# Reshaping a minibinder, swap by swap

Our target was a thioredoxin domain-containing protein, or possibly one domain of it, from unclassified candidate division Zixibacteria.

Target sequence: MAQEKLAVGDNVPDFKLPYATKDTIVFEGMSSRDLAGKTYVLAFYPADWSGGCTREVCTFRDALADFDELNVTVLGVSVDSPFSHRKWAREENLNFKLLSDQTHKFGKAMGVYNEERGVFSRSTFVIGPDGKVKYVDYDYSVRDNQDFEALKATLAVE

Starting binder: SEEELSEEERERRREARREYMREYLKNFPEHMRRRLRLLDLGVSTEQVVKSMKAELEDFEEFLKEQ

The two are predicted to dock like this:
Amino acid sequence: MAQEKLAVGDNVPDFKLPYATKDTIVFEGMSSRDLAGKTYVLAFYPADWSGGCTREVCTFRDALADFDELNVTVLGVSVDSPFSHRKWAREENLNFKLLSDQTHKFGKAMGVYNEERGVFSRSTFVIGPDGKVKYVDYDYSVRDNQDFEALKATLAVE
Amino acid sequence: SEEELSEEERERRREARREYMREYLKNFPEHMRRRLRLLDLGVSTEQVVKSMKAELEDFEEFLKEQ
């Protein structure tokens, strides 16, 4: 049973979540308040270590310079632990933060939690400096680059 | 950087770590059971075993870094 989906113009729900990179784990976490004033991407995905999710994060990794040039932070989000995140980030040489929503409360508030499977549906959001949703894709596909290019095109207009 | 953190901030980080670790250990079976859901997502058995080993290895490495 999914939560109500967000629309462009809605406020991002508050969050504070542990995160990892290939180099570190930060248990204090990152909060939505730490991101105030910034544009950022939330890339929700089902699970670390799956082939589809690996293709997705590697696509973001390979294009991270484009996001950096636009001053846009990329954050991956899944139900996985920071220990899983850090090891996966090391194996795939990921260069952005992975947030751990182990209680799935943030994903439910964002409308992306699949109760039956216990993981997030693959979705992407752009959150603006004012904390409002600027772009949302609840059905992000890793089969080709169309959804990824649509995301990038949205950021380039700004 | 960490080297510029006040002693108060260092203690908050240590407490956040301890609190997280208590919950992680309490819920450890569920964390490992979550790995089995990868089979439902089409991940091979070999890759599922790899993912479980990887998480445990990182956790063990983390404990040694303390």

Every structure and binding outcome here came from a prediction model, not from measurement.

## 1. S51N and A54M

We began on the binder's second helix, where Ser51 and Ala54 lay against the target's Trp49, Ala54 also reaching its Lys87. This variant was predicted to bind less avidly than the current lead, our starting design, and was dropped. Both replacements kept those partners, but binder contacts elsewhere slipped, perhaps because larger side chains crowded this patch.

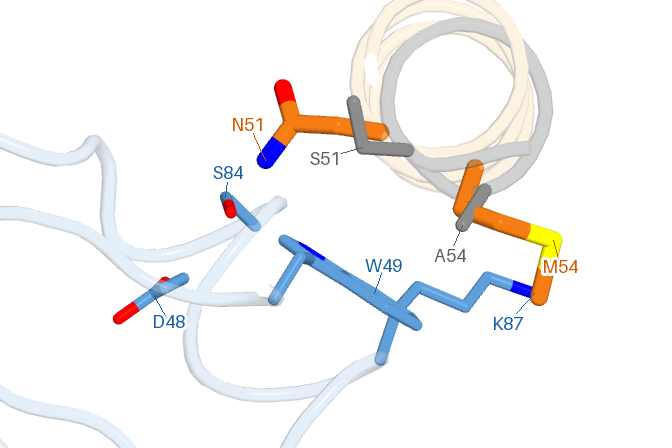
A54M and S51N near the target's Trp49 and Lys87, with old side chains gray, new ones orange and target residues blue. Dashes in these pictures mark polar contacts in a single prediction; the description keeps to bonds found in a majority of the models.

## 2. D40E and F62L

Binder Asp40 grazed the target's Arg117, while Phe62 rested on its Phe27 and Phe83. Predicted affinity seemed about the same as the current lead's, so we kept neither swap. Glu40 found no lasting partner. Leu62 still met both rings, suggesting that a nonaromatic hydrophobe could serve.

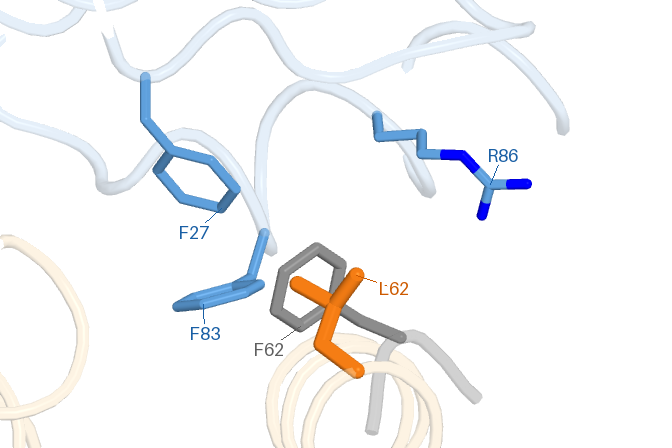
F62L beside the target's Phe27 and Phe83.

## 3. L41Y and S51G

Binder Leu41 leaned on the target's Arg117, and Ser51 on its Trp49. Against the current lead, this pair likely won on predicted binding, and both swaps went forward. Tyr41 stayed on that arginine, while Gly51 only brushed the tryptophan. An aromatic face may suit arginine's flat, charged tip, though we could not divide the credit.

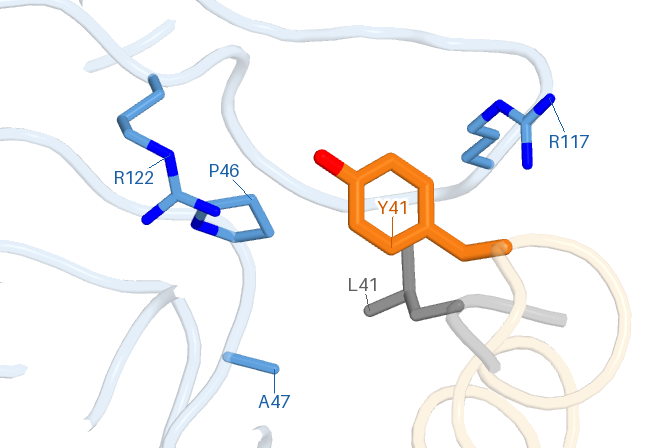
L41Y beside the target's Arg117.

## 4. G51S and F62V

Binder Gly51 skimmed the target's Trp49, and Phe62 covered its Phe27 and Phe83. In the model, these swaps appeared roughly neutral, and the current lead stood. Ser51 regained its packing and Val62 reached both rings. That hinted that Tyr41 had mattered more than glycine in the previous variant.

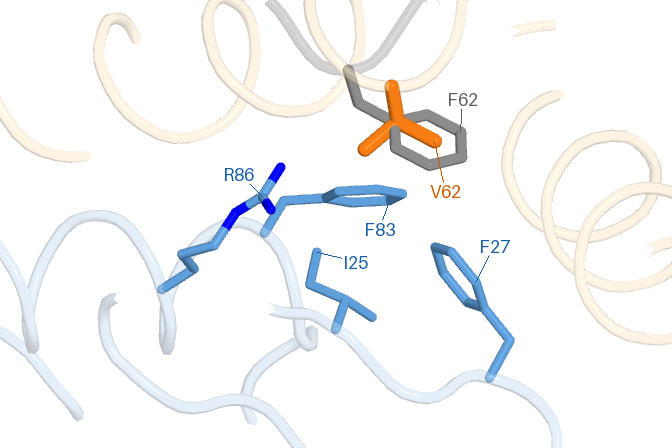
F62V beside the target's Phe27 and Phe83.

## 5. A16L and Y24H

Over on the first helix, binder Ala16 touched the target's Phe27 and Glu28, and Tyr24 its Phe83. The prediction left the current lead as the better binder. Leu16 lost the target's Phe27, while His24 stayed on its Phe83. Leucine may have fitted awkwardly, or the smaller, more polar histidine may have covered that ring poorly.

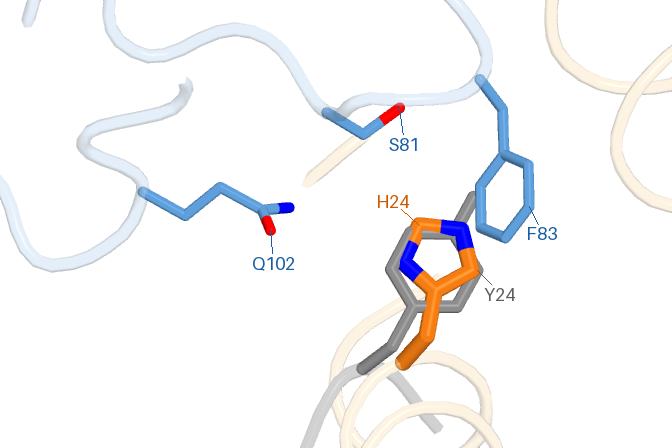
Y24H near the target's Ser81, Phe83 and Gln102.

## 6. Y20W and E61Y

Binder Tyr20 nestled among the target's Pro18, Phe27, Pro82, Phe83 and Gln102, hydrogen-bonding to the last. Binder Glu61 formed a salt bridge with the target's Arg90. This variant was expected to bind about as avidly as the current lead, which stayed. Trp20 kept the packing without the hydrogen bond, and Tyr61 settled against the target's Arg86. Aromatic packing possibly offset the lost polar bonds.

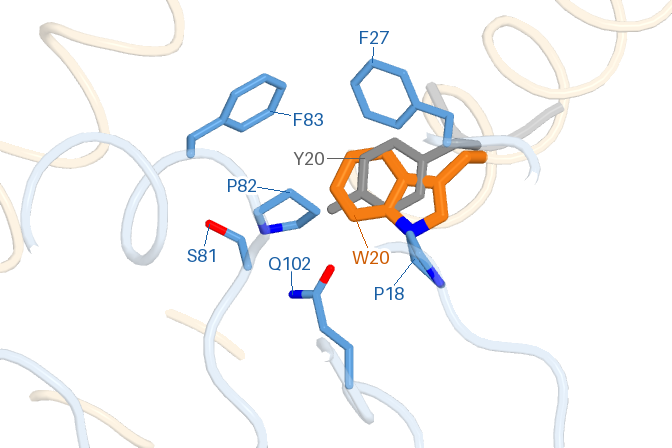
Y20W among the target's Pro18, Phe27, Pro82, Phe83 and Gln102.

## 7. R34V and A54G

Binder Arg34 lay on the target's Val79, and Ala54 between its Trp49 and Lys87. Computed affinity seemed lower than the current lead's, so both swaps were dropped. Val34 had no stable contact, and Gly54 merely grazed the lysine. Removing alanine's methyl group may have cost both packing and helix stability.

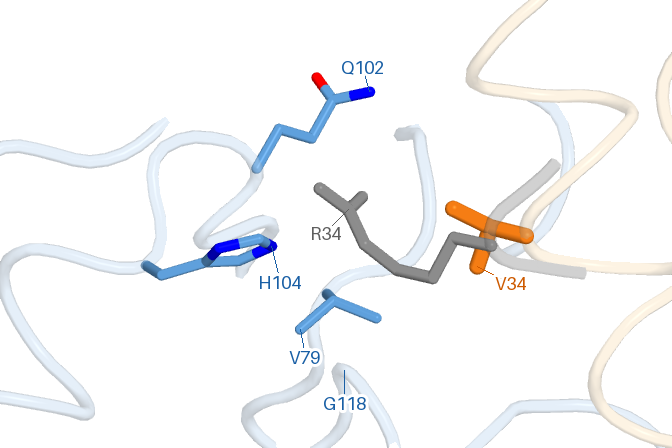
R34V near the target's Val79 and Gly118.

## 8. D40L and E55H

Binder Asp40 now had no regular partner, whereas Glu55 hydrogen-bonded to the target's Ser81 and packed against its Phe83 and Ser84. The pair likely lost to the current lead on predicted binding, by a wide margin. Yet His55 kept those partners and Leu40 stayed free, so their contacts explained little. Perhaps the site preferred a carboxylate to a ring.

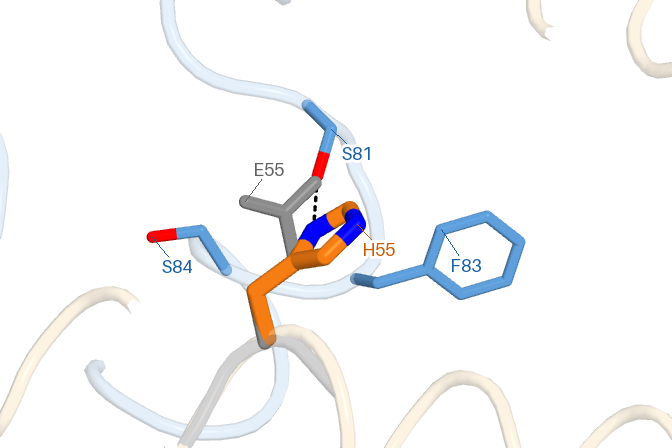
E55H beside the target's Ser81, Phe83 and Ser84.

## 9. R35H and G51I

Binder Arg35 formed a salt bridge with the target's Asp80 and a hydrogen bond with its Ser84; Gly51 skimmed its Trp49. In the model, these swaps appeared to compromise binding, and neither was kept. Ile51 packed on the tryptophan, but His35 hardly reached the aspartate. Lost charge pairing or added bulk could have been responsible.

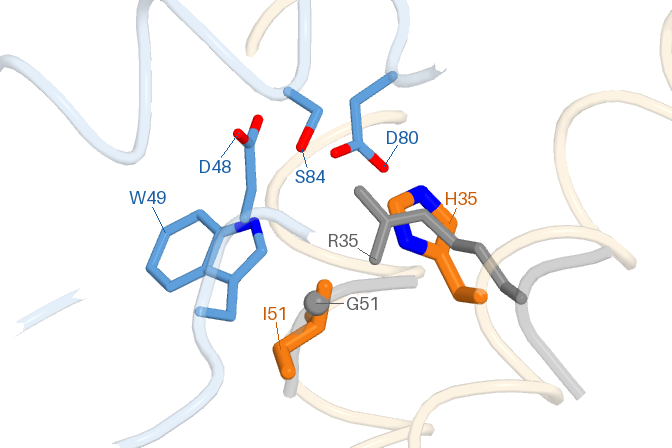
R35H and G51I near the target's Trp49, Asp80 and Ser84.

## 10. A16V and Q47D

Binder Ala16 sat against the target's Phe27 and Glu28, while Gln47 brushed its Trp49, Ser50 and Gly51. With these swaps, the current lead was predicted to be outperformed, and the variant replaced it. Both positions kept their partners, and binder Tyr41 gained a hydrogen bond to the target's Glu116. Valine may have added surface while still fitting, though either swap could have helped.

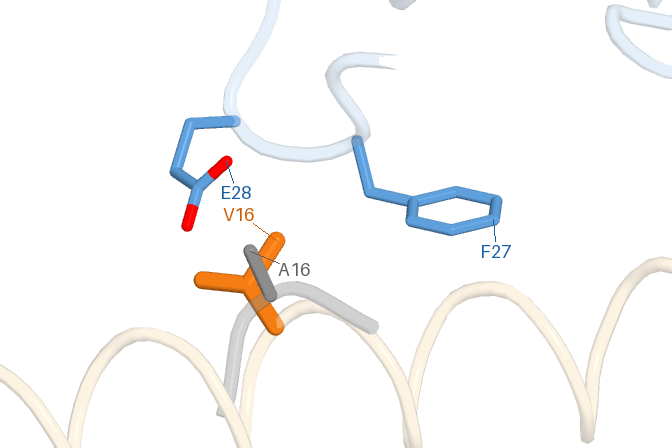
A16V beside the target's Phe27 and Glu28.

## 11. R12I and E55Y

Binder Arg12 just reached the target's Glu28, and Glu55 held its Ser81, Phe83 and Ser84. This variant was expected to bind far less avidly than the current lead and was discarded. Ile12 lost contact. Tyr55 left the phenylalanine and hydrogen-bonded to the target's Asp80 and Ser81 backbone. Again, a ring seemed a poor substitute for the carboxylate.

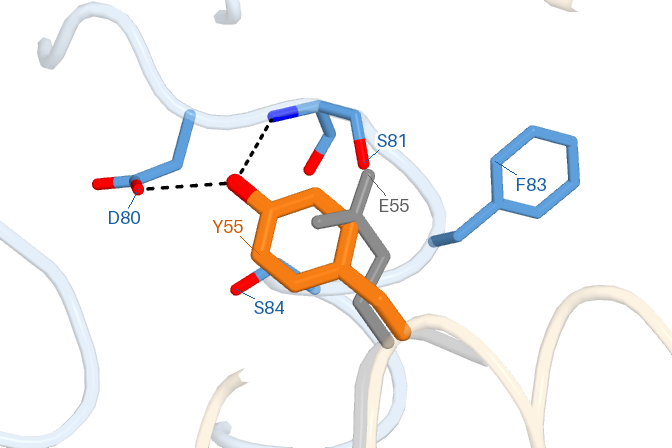
E55Y among the target's Asp80, Ser81, Phe83 and Ser84.

## 12. E55R and E61Q

Binder Glu55 bonded to the target's Ser81, and Glu61 now paired with both its Lys87 and Arg90. Predicted affinity seemed far lower, leaving the current lead in place. The model could not dock this variant reliably, so we had no contacts to read. Removing negative charges and adding a positive one plausibly clashed with this basic target helix.

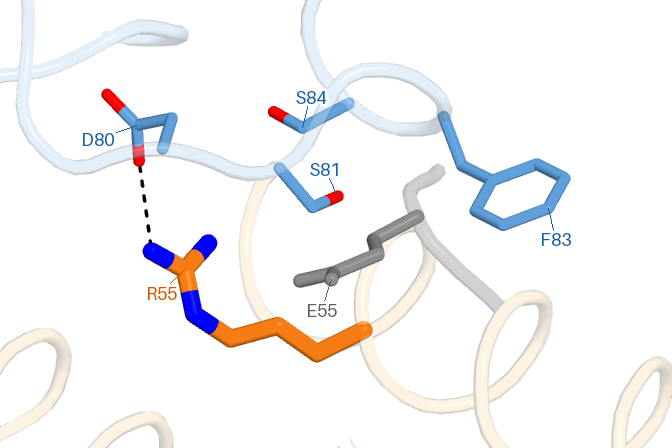
E55R near the target's Ser81, Phe83 and Ser84.

## 13. H31F and E55D

Binder His31 rested on the target's Asp80, and Glu55 on its Ser81, Phe83 and Ser84. This pair likely tied with the current lead on predicted binding and was not adopted. Phe31 shifted to the target's Gln102. Asp55 lost the packing but kept the hydrogen bond to target Ser81, suggesting that the carboxylate mattered more than the length.

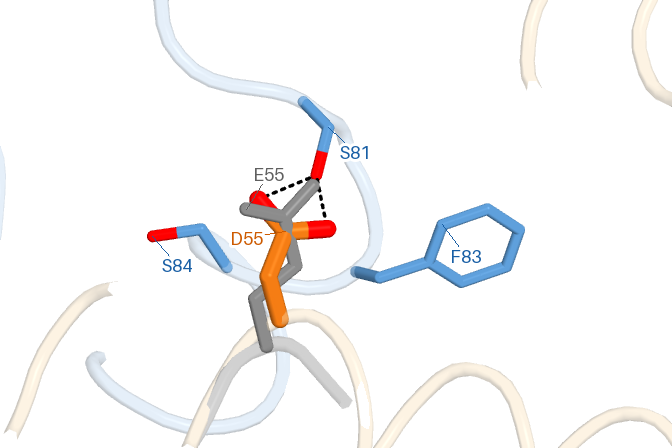
E55D near the target's Ser81, Phe83 and Ser84.

## 14. Y24L and E65D

Binder Tyr24 lay across the target's Ser81 and Phe83, and Glu65 formed a salt bridge with its Arg86. In the model, these swaps appeared to compromise binding severely, so both were dropped. Leu24 only brushed the target's Phe83 and Gln102, and Asp65 lost its partner. Both shorter side chains probably lacked the reach.

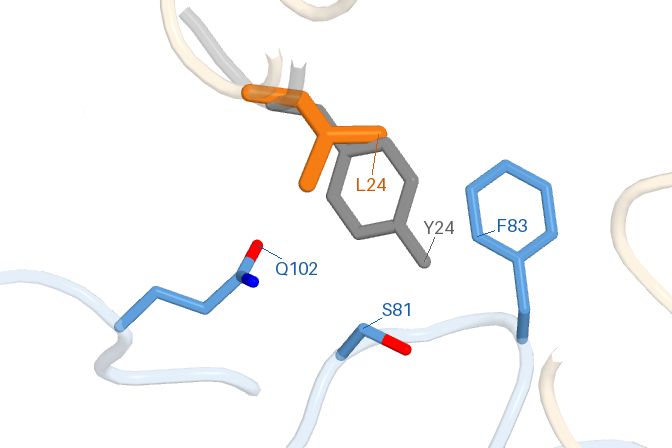
Y24L near the target's Ser81, Phe83 and Gln102.

## 15. R13K and E61N

Binder Arg13 paired with the target's Glu28, and Glu61 with its Lys87 and Arg90. The current lead was predicted to be roughly matched, and it stayed. Lys13 kept only the packing, and Asn61 lost contact. These salt bridges seemed dispensable, perhaps because water competed for them, which cast more suspicion on the earlier E55R.

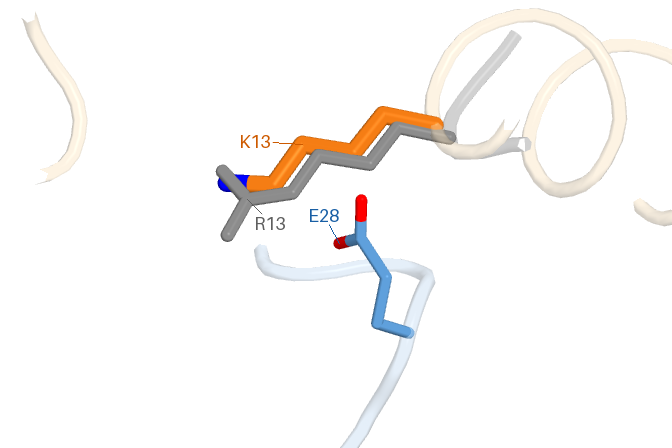
R13K beside the target's Glu28.

## 16. R34A and R35K

Binder Arg34 stretched over the target's Val79, Gly118 and Val119, while Arg35 bonded to its Asp80 and Ser84. This variant was expected to bind more avidly than the current lead, and we kept both swaps. Ala34 had no lasting contact, and Lys35 retained just the salt bridge, so the contacts did not explain the gain. Arg34 seemed expendable, making A54G the likelier problem in variant 7.

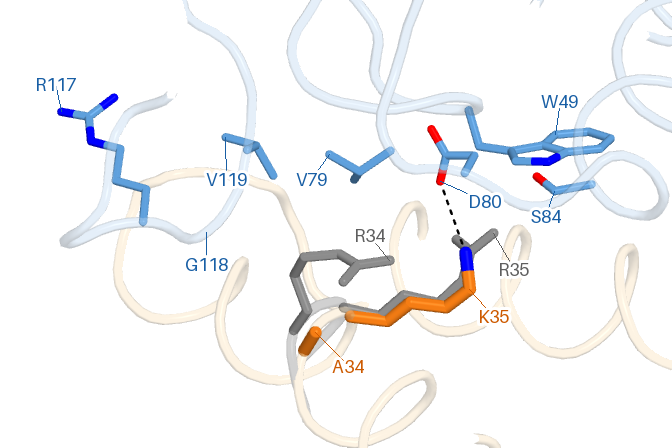
R34A and R35K near the target's Val79, Asp80 and Ser84.

## What this target wants

That last variant was the best overall, carrying A16V, R34A, R35K, L41Y, Q47D and S51G. It had a confidently modelled interface and was predicted to bind far better than the start.

Final binder: SEEELSEEERERRREVRREYMREYLKNFPEHMRAKLRLLDYGVSTEDVVKGMKAELEDFEEFLKEQ

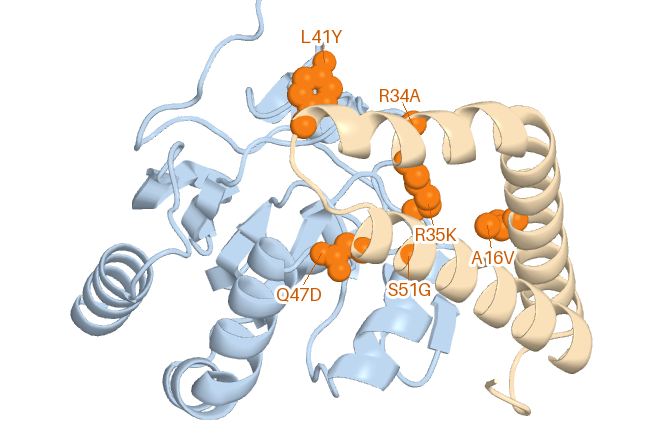
The final complex, with the target pale blue, the binder pale orange and changed side chains as orange spheres.

So what did the predictions favor, remembering that swaps always came in pairs? They favored hydrophobic cover for the target's Phe27 and Phe83: on the binder, valine at 16, an aromatic at 20, tyrosine at 24 and a hydrophobe at 62, with Met21 and Phe59 untested. Small binder residues, Gly51 or Ser51 and Ala54, suited the target's Trp49, and binder Tyr41 suited its Arg117.

They also favored complementary charge: an acid at binder position 55 for the target's Ser81, and a positive side chain at 35 for its Asp80. Binder Glu57, Asp58 and Glu65 faced the target's Arg86, Lys87 and Arg90 throughout the better designs, while binder Glu61 proved replaceable.

On the binder, the predictions argued against bulk at 51, glycine or methionine at 54, shortening Tyr24 or Glu65 and, above all, a ring or positive charge at 55.